The target was a phage tail assembly protein from Pseudomonadota, possibly a single domain of it.

Target sequence: MNQTHSQQIIAGHITVQLRQATTFNGVLRDSLTLRAPLVRDIRNAQRLTSDETEREMQLFASLAEVSVAELEGMAWRDYRRLQEAYFRLAADDDTGAGPTAPIAATAG

Starting binder sequence: SDAEELEIEIEILEFFIAMYRRYLRYLRREIERMERNGADEEALEELRRDYAYFAADYARLRRRLAEVLEELAEAQ

This is the structural model for those sequences.
């Protein structure tokens, strides 16, 4: 069951295994890693477009340091795995990927 | 300033609320499609669990947004 939802969270990064290898930055990859978003990443994605789907792709492109065009070249099922992994991560306060975790993480 | 920090929090909350709303809509459609087609019960229960989990989180974010908006109104 974990193979259809392959994801790995290490130190605020999310790595998703791709079933169809895809070229990013000139390199054929079988995985894609997203870092936790900064406020700047979110504000930049919102500034670039008003379309919610494009905002998501702009955010993921920034977090993975790839282009939107390269994300558009992903197999659809792999993009869905990326979405699922990110939303599972964003819902968990301990990972730093969601809207509430960065605010609560430094209570010391 | 406090108002500026609240405005930034609102931007972040609205961004995630919109992303959650779209993802929940997708999950609901998938659940409905699988229910109509008699899909594998294990896969269907996984989607229902995910939907419930993200719907609760979505509701929590909506409540936080309402709180921050009230705080911003009081700060101005």
């Amino acid at each position: 069951m974990n193979q259809t939802h392959s994801q790995q969270i290490i130190a605020g990064h999310i790595t998703v295994q791709l079933r169809q290898a895809t070229t990013f930055n000139g390199v054929l990859r079988d995985s894609l890693t997203l870092r936790a978003p900064l406020v700047r990443d979110i504000r930049n994605a919102q500034r670039l477009t008003s379309d919610e789907t494009e905002r998501e792709m702009q955010l993921f492109a920034s977090l993975a340091e790839v282009s939107v065009a390269e994300l558009e070249g992903m197999a659809w099922r792999d993009y869905r795995r990326l979405q699922e992994a990110y939303f599972r991560l964003a819902a968990d306060d301990d990972t730093g990927a969601g809207p509430t975790a960065p605010i609560a993480a430094t209570a010391g | 300033s406090d108002a500026e920090e609240l405005e930034i929090e609102i931007e972040i909350l609205e961004f995630f609320i919109a992303m959650y709303r779209r993802y929940l809509r997708y999950l609901r459609r998938e659940i409905e499609r699988m229910e109509r087609n008699g899909a594998d019960e294990e896969a269907l229960e996984e989607l229902r669990r995910d939907y419930a989990y993200f719907a609760a989180d979505y509701a929590r974010l909506r409540r936080r947004l309402a709180e921050v908006l009230e705080e911003l109104a009081e700060a101005q």

All structures were predicted, and every effect on binding came from scoring the modelled interface rather than from measurement.

The first variant, Y26W with F54Q, was predicted to destabilize the complex. Binder Tyr26, on helix 1, had rested against target Arg80, and Phe54, on helix 2, against target Phe87 and Arg88. The variant could not be placed reliably. A polar glutamine may cover Phe87 poorly, though the bulkier tryptophan could also have contributed.

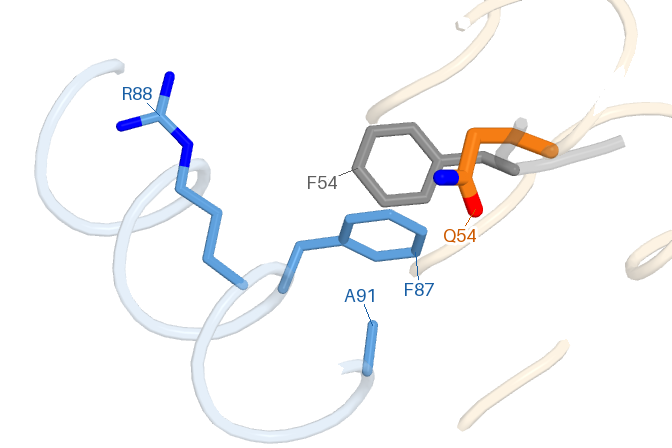
F54Q near target Phe87, Arg88 and Ala91, with the old side chain gray, the new one orange and target residues blue. These views use one predicted model apiece and draw its polar contacts as dashes; a bond that most other predictions lack is treated as absent in the text.

With I8F, E46M and D50N, computed binding went down. Binder Ile8 had only grazed target Val39 and Arg43, while Glu46 and Asp50 lay near the like-charged target Glu84. Removing those acids should have eased repulsion, but it also took away Asp50's salt bridge to target Arg88. No dependable binding mode emerged to show which swap mattered.

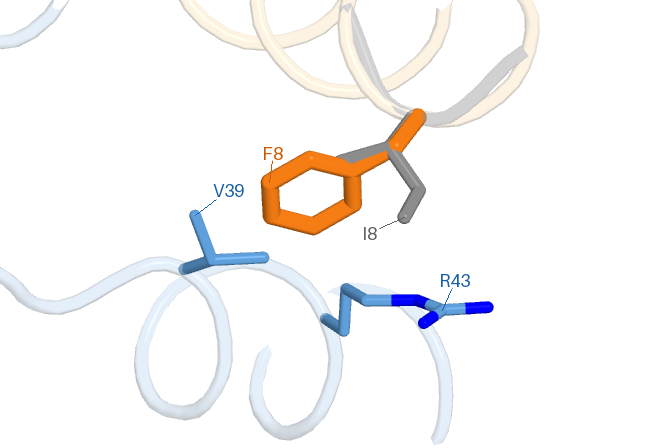
I8F near target Val39 and Arg43, with the variant laid onto the earlier pose.

Pairing F54Q with L61F was inferior by the score. Leu61, on the binder's second helix, had touched Pro99 in a target loop. The placement was again uncertain, and the shared F54Q swap hinted that the ring against target Phe87 was useful.

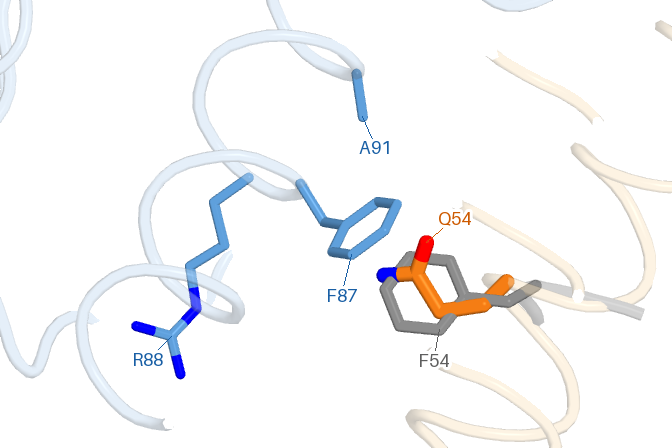
F54Q beside target Phe87, Arg88 and Ala91.

Y20L, D50R and D57L together were predicted to stabilize the complex. Binder Arg50 formed a salt bridge with target Glu84, turning a likely repulsion into an attraction at the cost of the bridge to Arg88. Leu20 lay against target Phe87, whereas the tyrosine had hydrogen-bonded to the backbone of target Ala91. Leu57 kept the aspartate's contact with Ala91, offering a nonpolar partner for its methyl group. Binder Tyr23 also gained a hydrogen bond to Glu84, while Ile12 and Phe16 left target Pro99. The three swaps, whose effects could not be separated, entered the parent sequence.

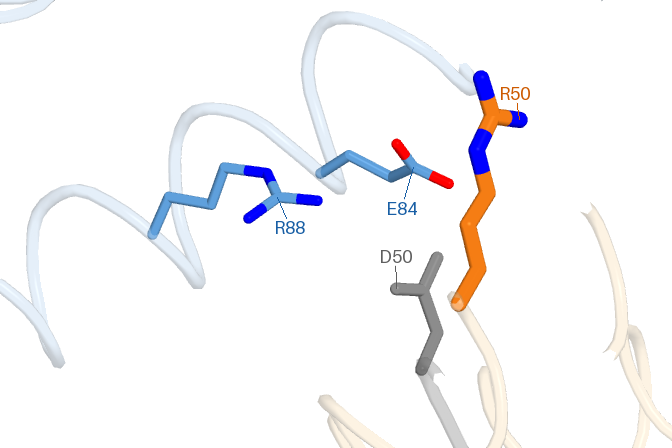
D50R with target Glu84 and Arg88.

The F16H and M19Y variant was predicted to bind more weakly. In the parent, Phe16 sat against target Ile42 and Tyr86, and Met19 fitted among target Glu56, Phe60, Tyr86 and Phe87. The new arrangement was unresolved. Histidine may have been too polar for this largely hydrophobic patch, or tyrosine too bulky.

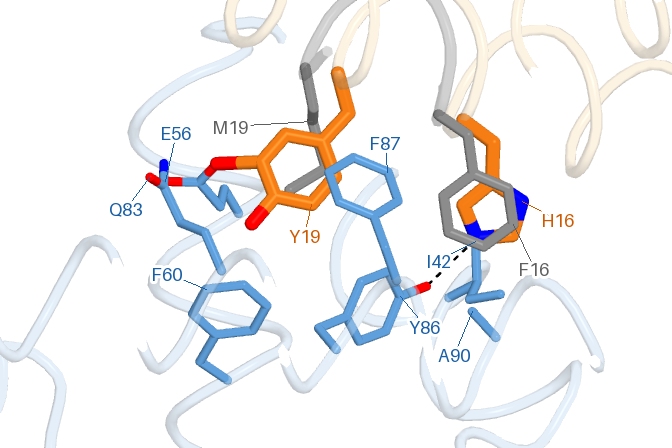
M19Y and F16H among target Ile42, Glu56, Phe60, Tyr86 and Phe87.

L57N with R60F was predicted to diminish binding. Binder Leu57 had covered target Ala91, which Arg60 merely brushed. Losing that nonpolar cover was a plausible cost, but the variant's position was too uncertain to confirm it.

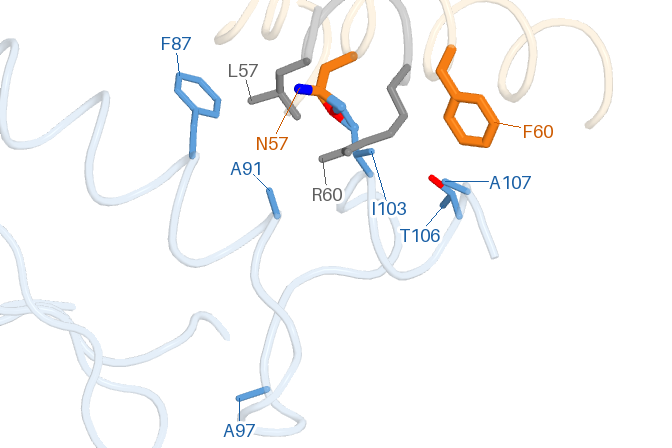
R60F and L57N near target Phe87, Ala91 and Ile103.

Combining M19A and R64E lowered computed binding and gave no trustworthy placement. Binder Arg64 had scarcely reached target Ala105, so the likelier cause was alanine at 19, too short to reach the target's Phe60, Tyr86 and Phe87 rings as methionine had.

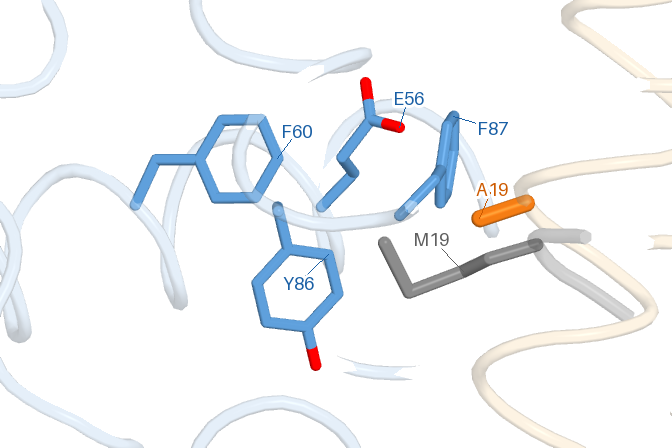
M19A with target Glu56, Phe60, Tyr86 and Phe87.

I12L and L20Y gave a variant that was inferior by the score, with no settled binding mode. Binder Ile12 had fitted against target Val39 and Ile42, where leucine's different branching might sit less well. Restoring Tyr20 also removed the leucine that had met target Phe87.

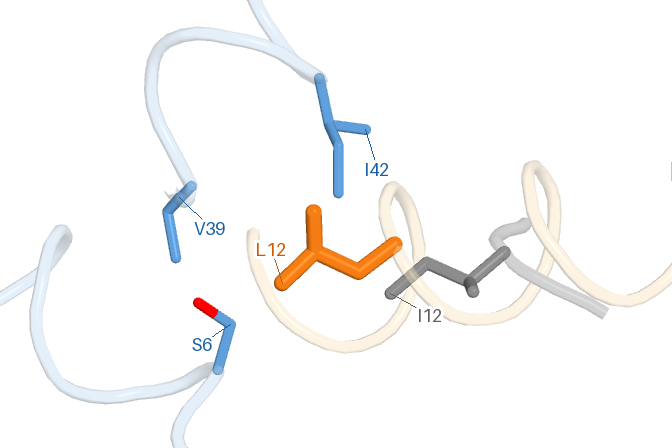
I12L near target Ser6, Val39 and Ile42.

Y26K with Y53W left computed binding about unchanged. The binder shifted, and Lys26 met target Trp76 where the tyrosine had met Arg80. Trp53 leaned on target Arg88, which Tyr53 had only skimmed. The new contacts brought no clear advantage, and the parent sequence was kept.

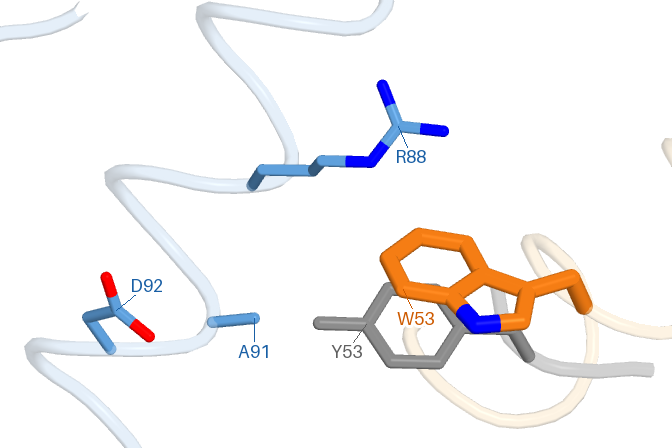
Y53W beside target Arg88, Ala91 and Asp92.

M19I with R22L was predicted to destabilize the complex severely, and the variant could not be positioned with confidence. Leucine could not reproduce the hydrogen bond from binder Arg22 to target Thr53. Isoleucine, branched near the backbone, probably lacked Met19's flexible reach toward the target's aromatic rings.

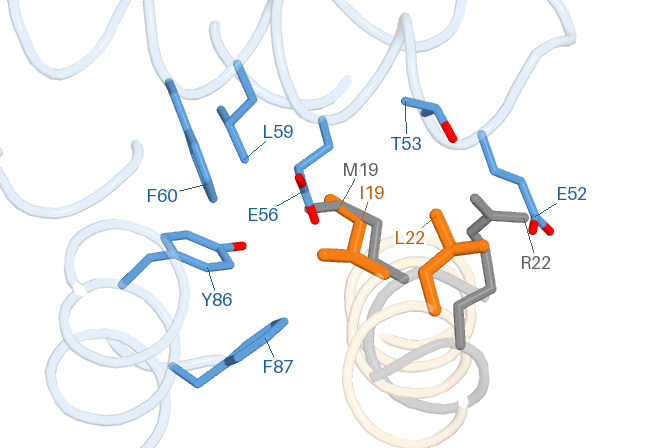
M19I and R22L near target Glu52, Thr53, Glu56, Tyr86 and Phe87.

With Y23S and Y53I, computed binding went down sharply and no reliable placement was found. Binder Tyr23 had spanned target Gln83, Glu84 and Phe87 while hydrogen-bonding to Glu84. Serine retained a hydroxyl but neither the length nor the ring, probably a greater loss than the marginal contacts of binder Tyr53.

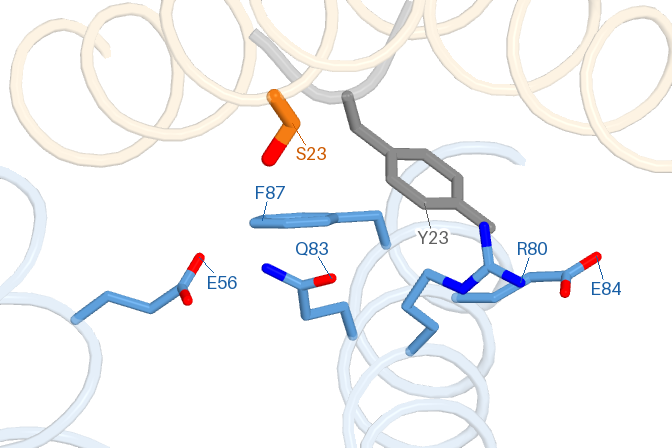
Y23S facing target Arg80, Gln83, Glu84 and Phe87.

The combination of M19Q, L20F and F54I was predicted to bind more weakly. All three original binder residues had touched target Phe87, so its surroundings changed on several sides at once. The modelled arrangement was too doubtful to single out a cause.

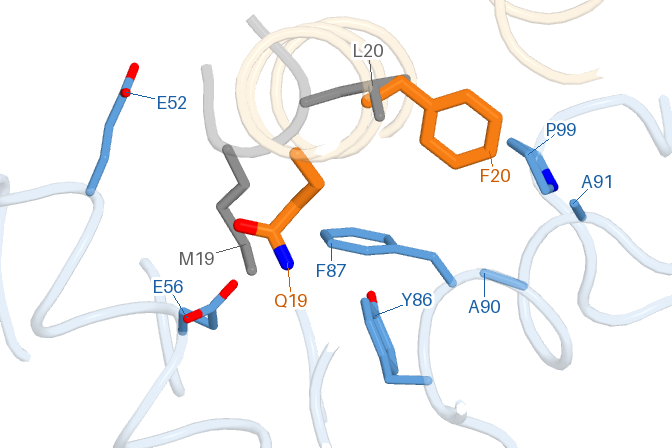
M19Q and L20F around target Glu56, Tyr86, Phe87 and Ala91.

F16Y, L20F and Y53K were together inferior by the score. In a shifted complex, binder Tyr16 kept its contacts, reached target Pro99 and hydrogen-bonded to target Tyr86, while Phe20 still met target Phe87. Lys53 found no lasting partner, perhaps because the nearby target Arg88 was also positive. The contacts alone did not account for the decline.

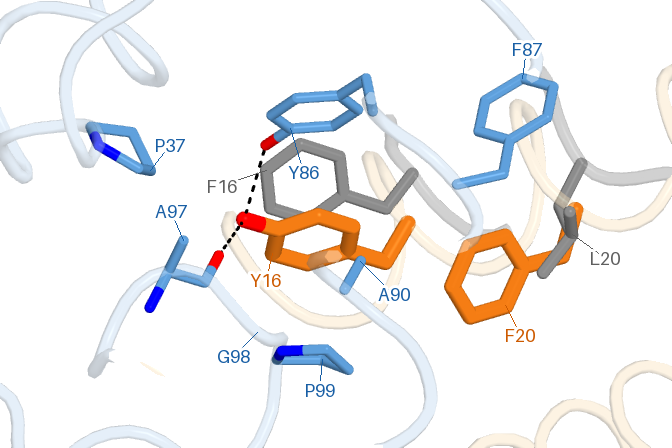
F16Y and L20F near target Tyr86, Phe87 and Pro99.

I12V with M19Q was predicted to boost binding. The smaller binder Val12 still met target Val39 and Ile42. Gln19 gave up methionine's packing against target Glu56 and Phe60, but stayed against Tyr86 and Phe87 and hydrogen-bonded to Tyr86. Its amide apparently suited a site where polar groups border aromatic rings, suggesting that the earlier M19Q variant had suffered from its other swaps. Binder Glu11 also gained a side-chain hydrogen bond to target Gln46. Both swaps joined the parent sequence.

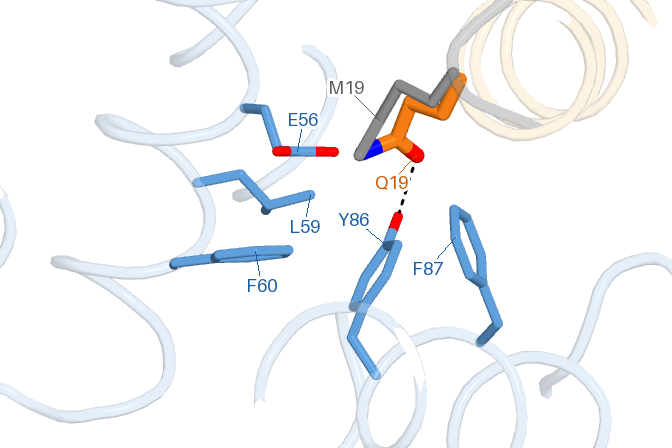
M19Q among target Glu56, Leu59, Phe60, Tyr86 and Phe87.

The E11R and F54Y variant was predicted to diminish binding. Binder Glu11 had formed a salt bridge with target Arg43, and arginine put a like charge there instead, a probable penalty. The binder shifted, with Tyr54 keeping target Phe87 but losing the phenylalanine's contact with Glu84.

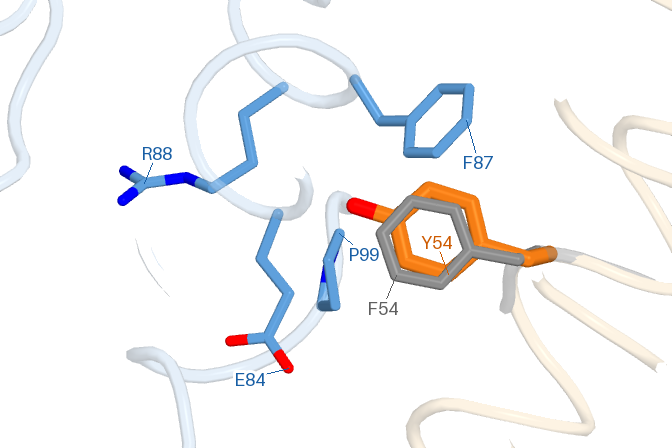
F54Y near target Glu84, Phe87 and Arg88, with the old binder laid onto the new pose.

L20F with Y23H was far inferior by the score. Both new binder residues touched target Phe87, but His23 lacked tyrosine's contact with target Gln83 and its hydrogen bond to Glu84. Farther along helix 1, Glu11 lost its hydrogen bond to target Gln46, and Phe15 left target Arg55. The larger residue at 20 may have disturbed how the helix sat, since every variant with L20F had scored lower.

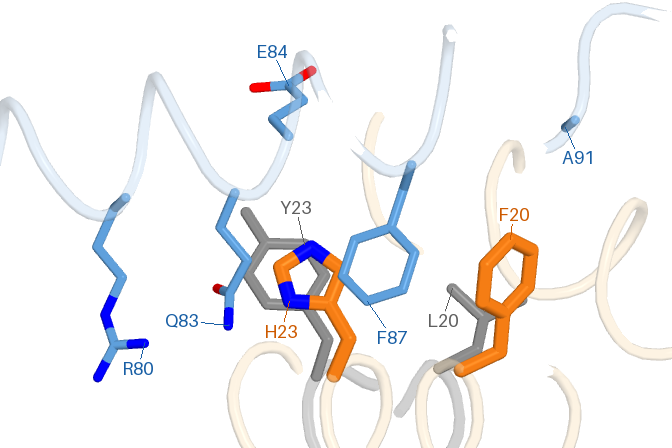
Y23H and L20F with target Gln83, Glu84, Phe87 and Ala91.

With Y53E alone, computed binding went up. Binder Tyr53 had made only glancing contact with target Arg88, whereas glutamate formed a salt bridge, restoring the acidic partner that Arg88 had lost with D50R. Binder Phe54 also settled against Arg88, and Leu57 against target Phe87. This gain could be assigned to a single swap, which was carried into the parent sequence.

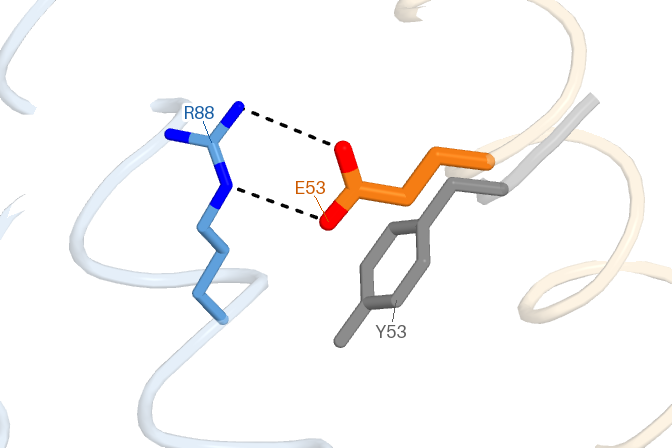
Y53E with target Arg88.

F15S, R22L and R50G were predicted to weaken binding greatly. Binder Phe15 had nestled among target Ile42, Gln46, Arg55 and Leu59, but serine hardly reached Ile42 and Gln46. Leu22 stayed against target Glu52 without arginine's hydrogen bond to Thr53, and Gly50 abandoned the salt bridge to target Glu84. The binder shifted, and any of these losses could have contributed.

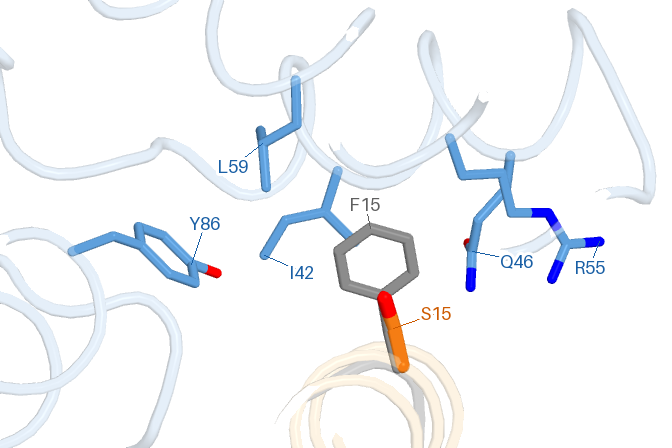
F15S facing target Ile42, Gln46, Arg55 and Leu59.

The Y23H and R60K variant was predicted to bind more tightly, and became the parent sequence. This time binder His23 hydrogen-bonded to target Gln83 and Glu84 while lying against Phe87, a good match for a ring with polar nitrogens. Lys60 lost arginine's hydrogen bond to the backbone of target Ala91 and only brushed Asp93. Unlike the earlier Y23H variant, this one had Leu20, Glu53 and Lys60, so histidine's value seemed to depend on its surroundings.

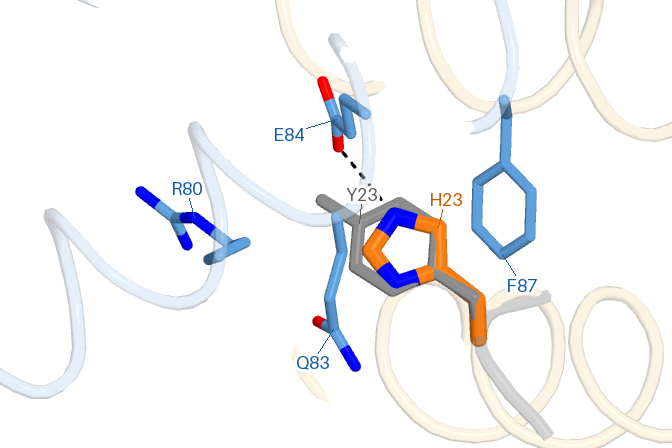
Y23H with target Arg80, Gln83, Glu84 and Phe87.

That variant was the best overall, carrying I12V, M19Q, Y20L, Y23H, D50R, Y53E, D57L and R60K. It was far superior to the starting design by the score, and its interface was predicted with confidence.

Final binder sequence: SDAEELEIEIEVLEFFIAQLRRHLRYLRREIERMERNGADEEALEELRRRYAEFAALYAKLRRRLAEVLEELAEAQ

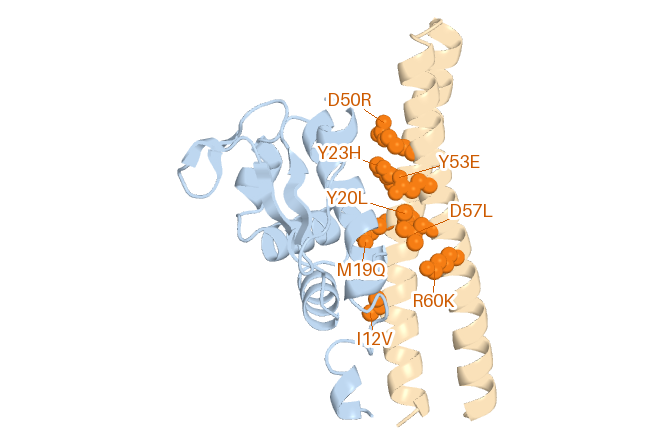
The final complex, with the target pale blue, the binder pale orange and side chains that differ from the start shown as orange spheres.

Against this target, the predictions favored a nonpolar core bordered by matched charges. On binder helix 1, Val12, Phe15 and Phe16 covered target Ile42, with the rings extending to Leu59 and Tyr86. Leu20 and Phe54 met target Phe87, and Leu57 covered Ala91. Position 19 suited a long, unbranched side chain, with glutamine hydrogen-bonding to target Glu56 and Tyr86. Position 23 suited a ring able to hydrogen-bond to target Glu84. At the edges, the preferred designs had acids at binder 11 and 53 facing target Arg43 and Arg88, and arginines at 22 and 50 facing target Glu52 and Glu84.

Though mostly drawn from combined swaps, the predictions argued against like charges across these pairs, small residues at binder 15, 19 or 23, aromatic residues at 20, and replacing Phe54.